# Nanobody design against 4a-hydroxytetrahydrobiopterin dehydratase from Chloroflexota

Target sequence: MTTTETDAAVQEWLAANLPTWRLQKSYLLRVYKTRSWRVTLLVANAIGFLAEAADHHPELILNYPSVEVHLETHSAGGITVKDYELARKIEETILWLPATQAAPSGKWVERT

Starting nanobody, numbered sequentially like the target: EVQLVESGGGLVQAGGSLRLSCVASGIIIADDDLAWYRQPPGNERDWVATIADEETWYADSVKGRFTVSRDNAKNTLYLQMNSLEPEDTATYYCWDLDNYIWGQGTLVTVSS

The two are predicted to dock like this:
């Protein structure tokens, strides 16, 4: 479980599972476009909750209209399945909407 | 193939102005969220400004002095920098938040 993935394996996995995420240098990168400070803080808090529950923590960079998420397994020196598992949960949580509703109007996280 | 190329950097005296350009090739950026970042010498990258649709956001340190804009016909993002201070010295980068593409950077040096 501490085995790091090769760059090729990571890119293949992201293309198949989380196409909105990228491998950047040594970390998985996702930028959530929030377009307001309120939504930025909501997204950051949701990610923080998931990270604490998983005992696996990304670097978060909060800009007024965006949240950058950098995931890697520092103790392993690269990307591991822990990063895949948390990245998937983050994407599912942040982009979740009730089945019968469109995204909220106004300032809300962009789905891309 | 796909590139963002910044220009317009240089040496300027404190209190002066510069306009930076970021020209996209290989993609059309008209509908993208776009940002300027800067990296002061020996420091980490800092967010400067974001433009999305017709909305703009600025870091507190540049608010009122810098203006981000774009010309979709020229596939170009701009940063107008007024009332420059030595603390604005940095390499300036454009960033496409939709495609996760950075430009190569343009150096701005503000002398006292």
């Amino acid at each position: 479980m501490t085995t790091t993935e090769t760059d090729a394996a990571v890119q293949e996995w992201l293309a198949a599972n989380l196409p909105t995420w990228r491998l950047q240098k040594s970390y998985l990168l996702r930028v959530y476009k929030t377009r307001s400070w309120r939504v930025t803080l909501l997204v950051a808090n949701a990610i923080g909750f998931l990270a604490e529950a998983a005992d696996h923590h990304p670097e978060l960079i909060l800009n007024y209209p965006s949240v950058e998420v950098h995931l890697e397994t520092h103790s392993a020196g690269g990307i591991t399945v822990k990063d895949y598992e948390l990245a998937r949960k983050i994407e599912e949580t942040i982009l979740w909407l009730p089945a019968t509703q469109a995204a909220p109007s106004g300032k809300w996280v962009e789905r891309t | 193939e796909v590139q963002l190329v910044e220009s317009g950097g240089g040496l300027v005296q404190a209190g002066g102005s510069l306009r930076l350009s970021c020209v996209a090739s290989g993609i059309i950026i008209a509908d993208d969220d776009l940002a300027w970042y800067r990296q002061p010498p020996g420091n980490e990258r800092d967010w400067v400004a974001t433009i999305a649709d017709e909305e703009t956001w600025y870091a507190d340190s540049v608010k009122g002095r810098f203006t981000v804009s774009r010309d979709n016909a020229k596939n170009t993002l701009y940063l107008q920098m007024n009332s420059l201070e030595p603390e604005d010295t940095a390499t300036y980068y454009c960033w496409d938040l939709d495609n996760y593409i950075w430009g190569q950077g343009t150096l701005v040096t503000v002398s006292s």

All structures here are computed, and the changes in binding drawn from them are predictions that no experiment has checked.

## The loops around target R35

The first candidate makes the swap A52D in the nanobody's CDR2, where alanine rests against target R35. This is predicted to weaken binding sharply. No reliable binding pose emerges, despite the complementary charges. A carboxylate may be too bulky or too hard to hydrate here, close to the nanobody's already acidic D53.

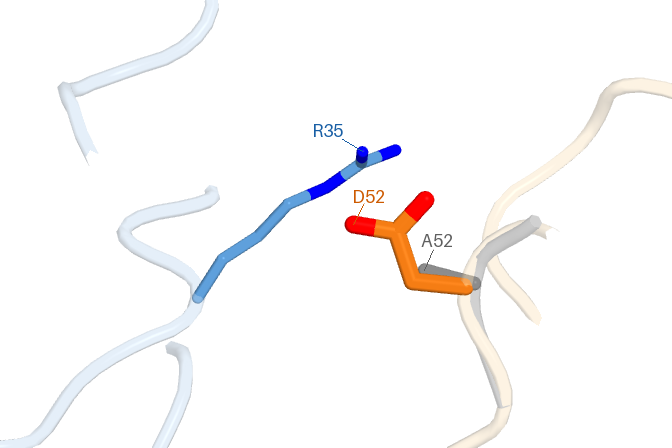
A52D is overlaid on the earlier pose beside target R35, with the old side chain gray, the new one orange and target residues blue. Each close-up shows one of several predicted models, with close polar atoms joined by dashes; the discussion ignores those that don't recur across predictions.

In CDR1, D33 lies against target K33 and forms a salt bridge with target R35. Swapping it through D33N is predicted to weaken binding greatly, and the complex becomes uncertain. Asparagine keeps the size but drops the charge, so it probably gives up the salt bridge without adding useful surface.

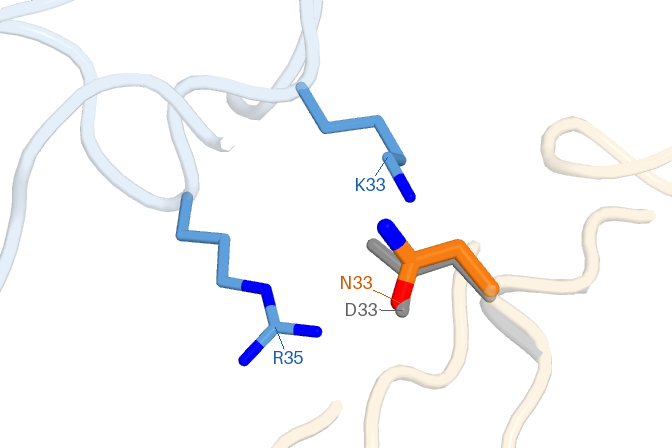
D33N is overlaid on the earlier pose near target K33 and R35.

D53Y+W57I changes two CDR2 residues: D53 pairs with the charge of target R35, and W57 covers target R35, Y64 and P65. Predicted binding is far weaker, with no dependable pose. Losing either the acid or the broad ring could be responsible.

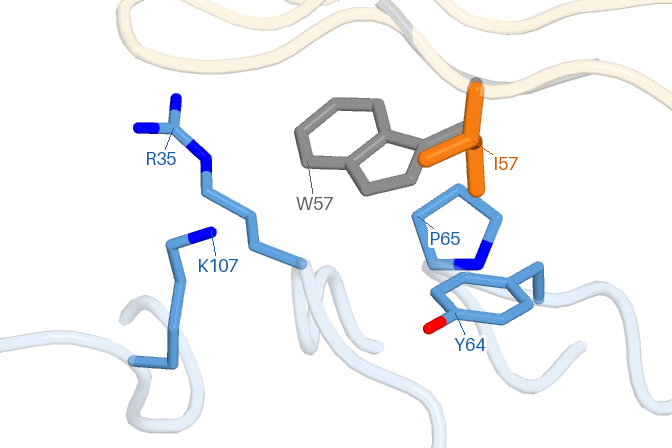
W57I is overlaid on the earlier pose among target R35, Y64, P65 and K107.

## CDR3 and the target strands

L97W+Y100N alters CDR3. L97 touches target V31 and K33, while Y100 lies across target R22, L29 and V31 and hydrogen-bonds to the backbone of target T20 and V31. The pair is predicted to weaken binding severely. The nanobody cannot be placed with confidence, which could reflect crowding at 97, the missing ring at 100, or both.

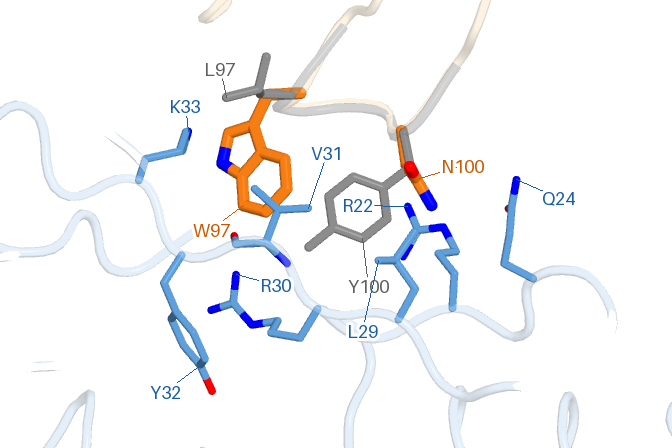
L97W+Y100N is overlaid on the earlier pose near target R22, L29, V31 and K33.

## Both sides of target K33

D33F+N99R replaces the CDR1 aspartate that contacts target K33 and R35, along with a CDR3 asparagine that only grazes target R22. This candidate is predicted to strengthen binding greatly and becomes the best design so far, carrying both swaps forward.

F33 lies against target K33, R35 and E110, and R99 makes a backbone hydrogen bond with target R22. In CDR2, E55 gains a salt bridge to target R35, and W57 gains a hydrogen bond to that residue's backbone. Lysine and arginine have long hydrocarbon stems that suit an aromatic ring, and E55 may take over the charge pairing that D33 provided. This comparison cannot divide the credit between the swaps.

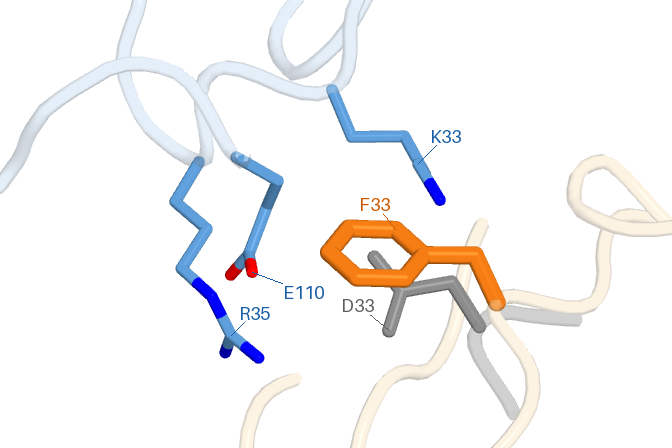
D33F is shown with target K33, R35 and E110.

E55V replaces the CDR2 glutamate that now forms salt bridges with both target R35 and K107. The predicted result is much weaker binding. V55 keeps no lasting contact with the target, probably because a short, neutral side chain can neither reach nor attract the two positive groups.

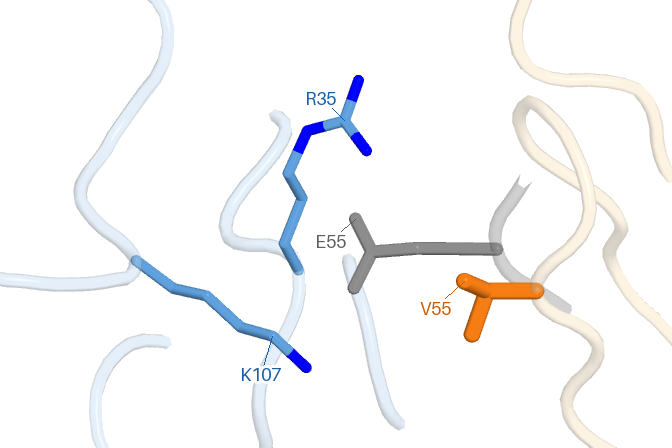
E55V is shown with target R35 and K107.

Next, F33P swaps out the ring that meets target K33, R35 and E110. Binding is predicted to weaken substantially, and no trustworthy pose is found. Proline offers much less surface, and its constrained backbone may also reshape CDR1.

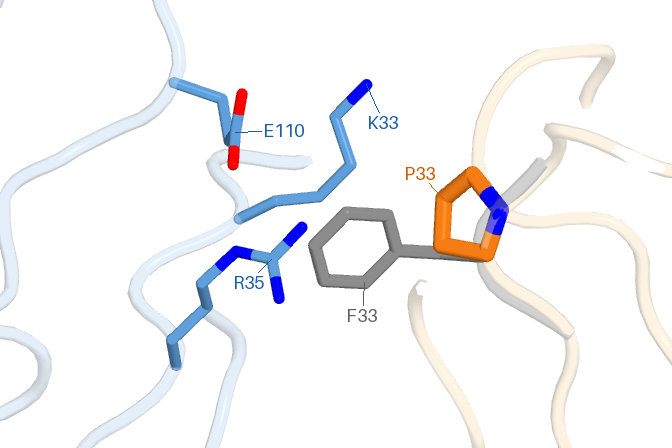
F33P is overlaid on the earlier pose near target K33, R35 and E110.

## CDR3 and its CDR2 partners

R99F changes the CDR3 residue that makes a backbone hydrogen bond with target R22. It is predicted to weaken binding considerably, leaving the pose unresolved. Phenylalanine could in principle make the same backbone bond, so the contacts do not explain the loss.

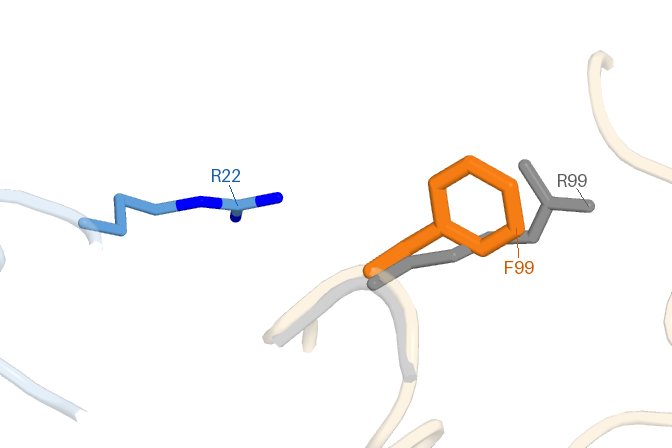
R99F is overlaid on the earlier pose beside target R22.

The neighboring D98 leans on target K33 and forms a salt bridge with it. With D98G, predicted binding falls steeply and the model settles on no convincing complex. Glycine removes the counter-charge for that lysine and may also loosen the loop.

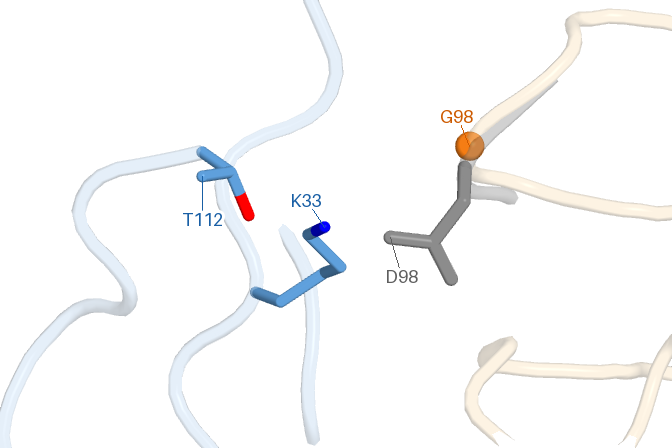
D98G is overlaid on the earlier pose near target K33 and T112.

W57Q+D98H replaces the same aspartate and the CDR2 tryptophan, which spans target R35, Y64 and P65 and bonds to the R35 backbone. Together they are predicted to weaken binding drastically. The pose is unreliable, and either change is a plausible cause: glutamine lacks the flat ring, and histidine lacks the negative charge.

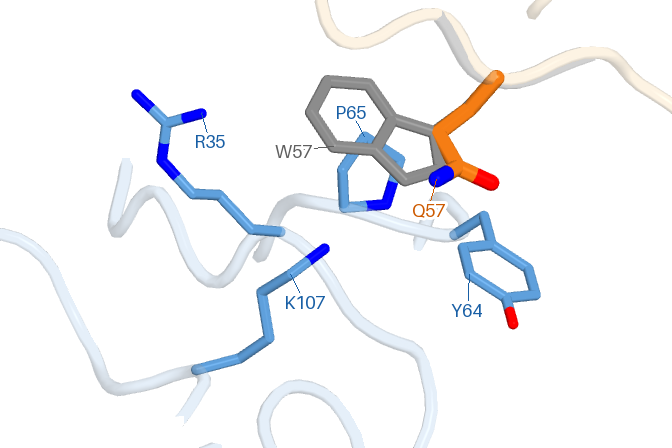
W57Q is overlaid on the earlier pose among target R35, Y64, P65 and K107.

L97W now appears alone, at a leucine whose contact in the best design so far is target V31. The swap is predicted to weaken binding by a wide margin, with no credible pose. Tryptophan here is therefore unfavorable even with Y100 intact, perhaps because the space fits only a moderate hydrophobic side chain.

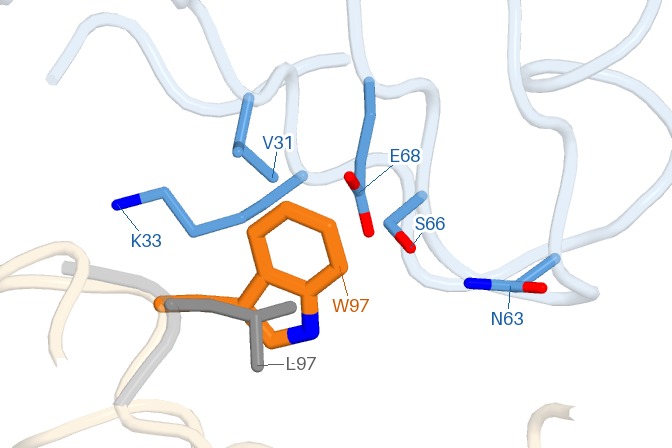
L97W is overlaid on the earlier pose near target V31, K33, N63, S66 and E68.

R99Q returns to the arginine that bonds with target R22. It is predicted to weaken binding, though less than phenylalanine does. Q99 preserves the backbone hydrogen bond, so arginine's advantage seems to lie elsewhere, possibly in loop shape or longer-range electrostatics.

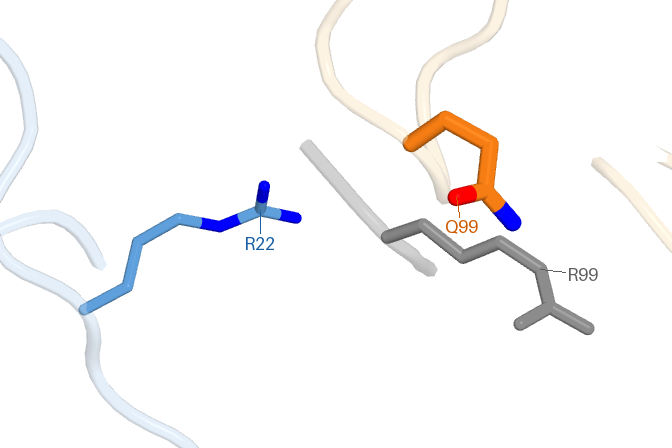
R99Q is shown beside target R22.

W57Y+R99K makes two conservative swaps, at the ring over target R35, Y64 and P65 and at the arginine beside target R22. The prediction is for weaker binding. Y57 and K99 reproduce their predecessors' contacts, hydrogen bonds included. These contacts therefore account for neither the decline nor which swap causes it.

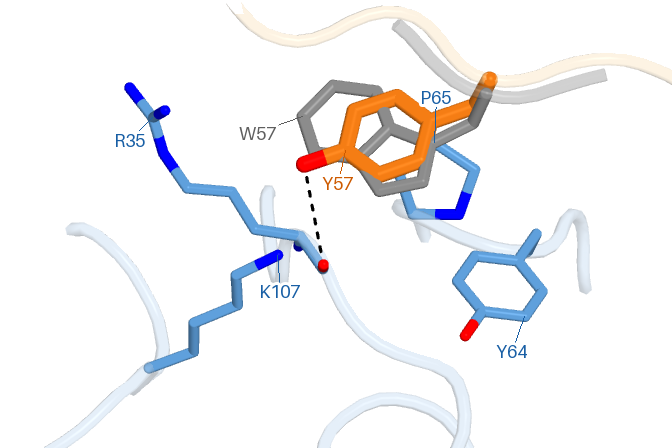
W57Y is shown with target R35, Y64, P65 and K107.

D53H+L97S replaces a CDR2 salt-bridge partner of target R35 and the CDR3 leucine against target V31. A large weakening of binding is predicted, and the nanobody's placement is uncertain. The candidate gives up both a charge pair and a hydrophobic contact, whose costs cannot be separated.

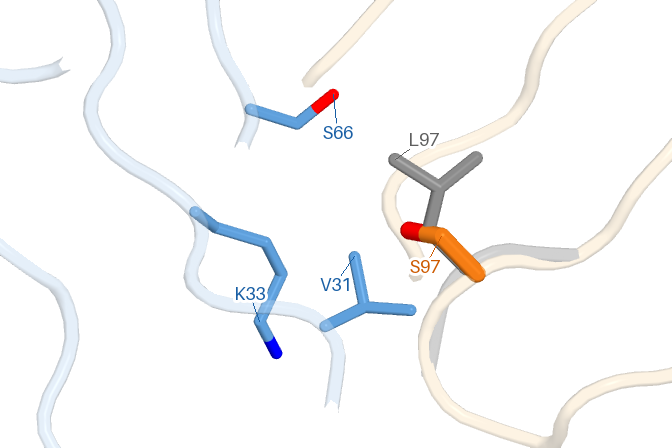
L97S is overlaid on the earlier pose near target V31, K33 and S66.

## The surface from target V31 to R35

F33W changes the CDR1 ring lying against target K33, R35 and E110. This swap is predicted to strengthen binding, and the candidate becomes the best design so far. W33 keeps those contacts, extends to target P65 and hydrogen-bonds to target E110. The nanobody's D98 no longer nestles against target K33 but retains the salt bridge. The likely benefit comes from indole's larger face and its NH donor, which phenylalanine lacks.

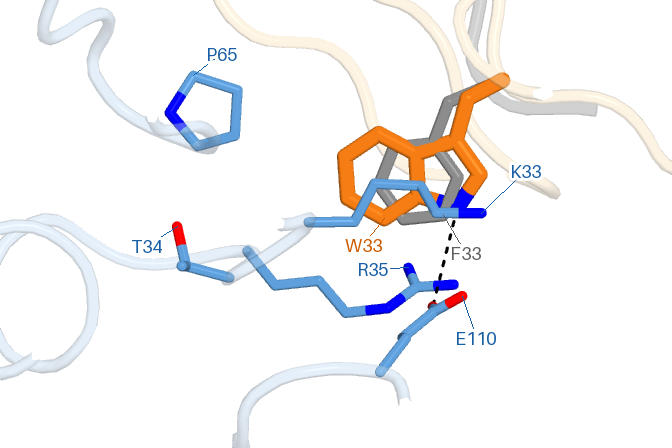
F33W is shown with target K33, T34, R35, P65 and E110.

With W33 in place, L97R swaps the leucine touching target V31. Predicted binding is much weaker, and no well-supported pose remains. Arginine would bring a positive charge close to target K33 and, like tryptophan, may be too large for the space.

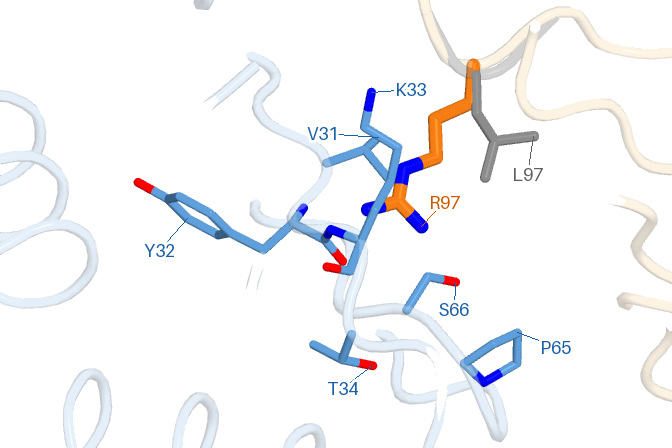
L97R is overlaid on the earlier pose near target V31, K33, P65 and S66.

W57L+R99Q replaces the CDR2 ring over target R35, Y64 and P65, plus a CDR3 arginine that in this design has no persistent target contact. The combination is predicted to weaken binding severely, and its pose is doubtful. R99Q alone cost less in the earlier F33 design, which suggests that losing the ring and its hydrogen bond adds to the damage, though W57L is not tested alone.

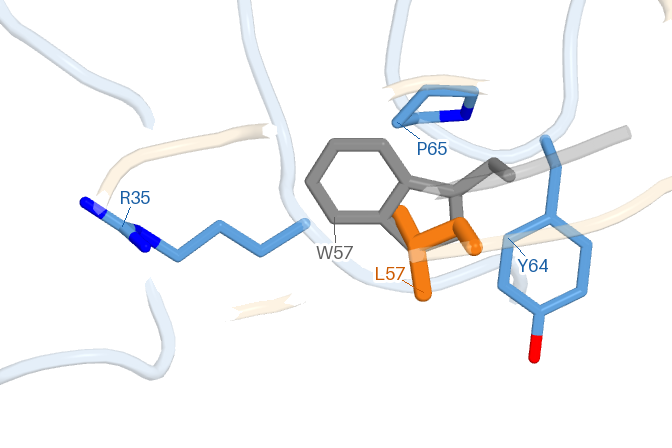
W57L is shown with target R35, Y64 and P65.

A52G+Y100G trims two side chains. A52 only brushes target R35, whereas Y100 covers target R22, L29, R30 and V31 and bonds to the backbone of target T20 and V31. Binding is predicted to weaken greatly.

G52 has no stable contact, and G100 makes only a backbone hydrogen bond with target Q24. The nanobody's D98 gains a backbone bond with target R22, but W33 loses target P65 and its hydrogen bond to target E110, while D53 comes close to the like charge of E110. The interface appears to shift. The missing tyrosine is the likelier cause, although the swaps are not separated.

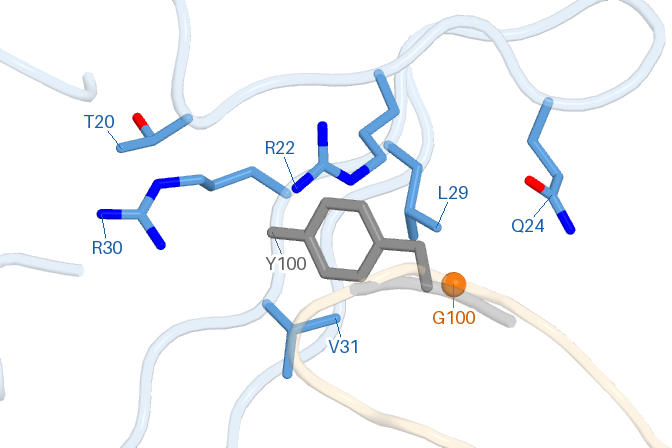
Y100G is shown with target T20, R22, Q24, L29, R30 and V31.

W33D restores the starting aspartate in place of the indole that touches target K33, R35, P65 and E110, while keeping R99. It is predicted to weaken binding sharply. D33 recovers its contact with target K33 and its salt bridge to target R35, and L97 again touches target K33. However, E55 and W57 lose their bonds to target R35, and W95 loses target V31. The ring at 33 thus seems to support contacts beyond its own, which R99 cannot maintain without it.

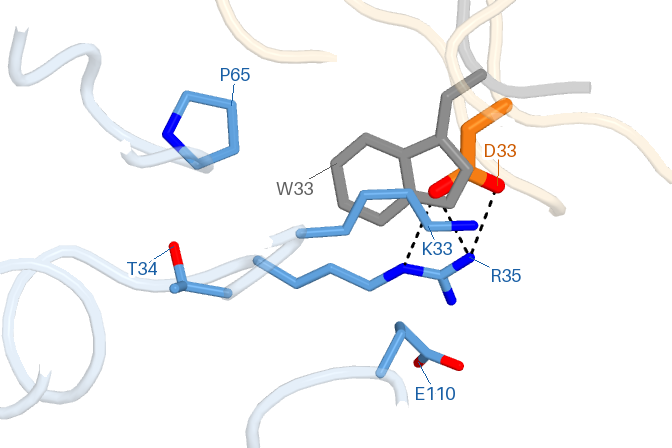
W33D is shown with target K33, T34, R35, P65 and E110.

## What the target wants from a binder

The best design overall carries D33W+N99R relative to the start. It has a confidently modeled interface and is predicted to bind far more strongly.

Final nanobody: EVQLVESGGGLVQAGGSLRLSCVASGIIIADDWLAWYRQPPGNERDWVATIADEETWYADSVKGRFTVSRDNAKNTLYLQMNSLEPEDTATYYCWDLDRYIWGQGTLVTVSS

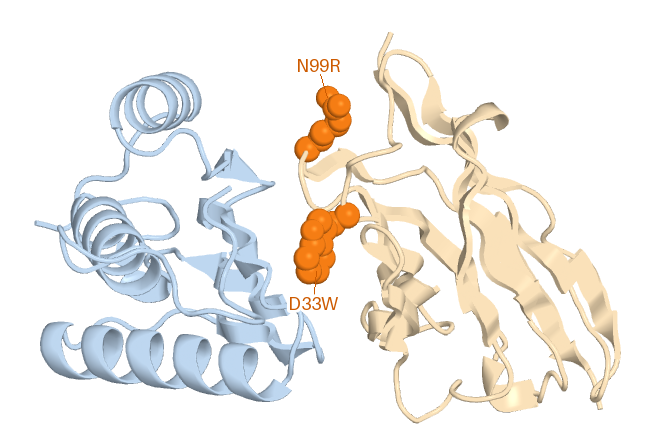
The final complex shows the target in pale blue, the nanobody in pale orange and the side chains that differ from the start as orange spheres.

The predictions favor aromatic surfaces alongside well-placed acids. Nanobody position 33 does best with tryptophan, which covers target K33, R35 and P65 and bonds to E110. The nanobody's E55 supplies negative charge to target R35 and K107, and D98 does so for target K33. Leucine is preferred at 97, against target V31, and arginine at 99, for reasons the contacts leave open.

The nanobody's D53, W57 and Y100 also look worth keeping, though they are changed only in paired swaps. D53 pairs with target R35, W57 covers the R35, Y64 and P65 patch, and Y100 lies across the strands around target L29. Framework Y37, W47 and T50, with W95 in CDR3, complete the interface around target V31, N63 to P65 and E68, and remain untested.

The predictions argue against aspartate at 52, small side chains at 33, removing the acids at 55 or 98, bulky or positive residues at 97, and phenylalanine at 99. Although the target face is rich in positive charge, a salt bridge is not always the favored contact: at nanobody position 33, a broad ring is predicted to serve much better.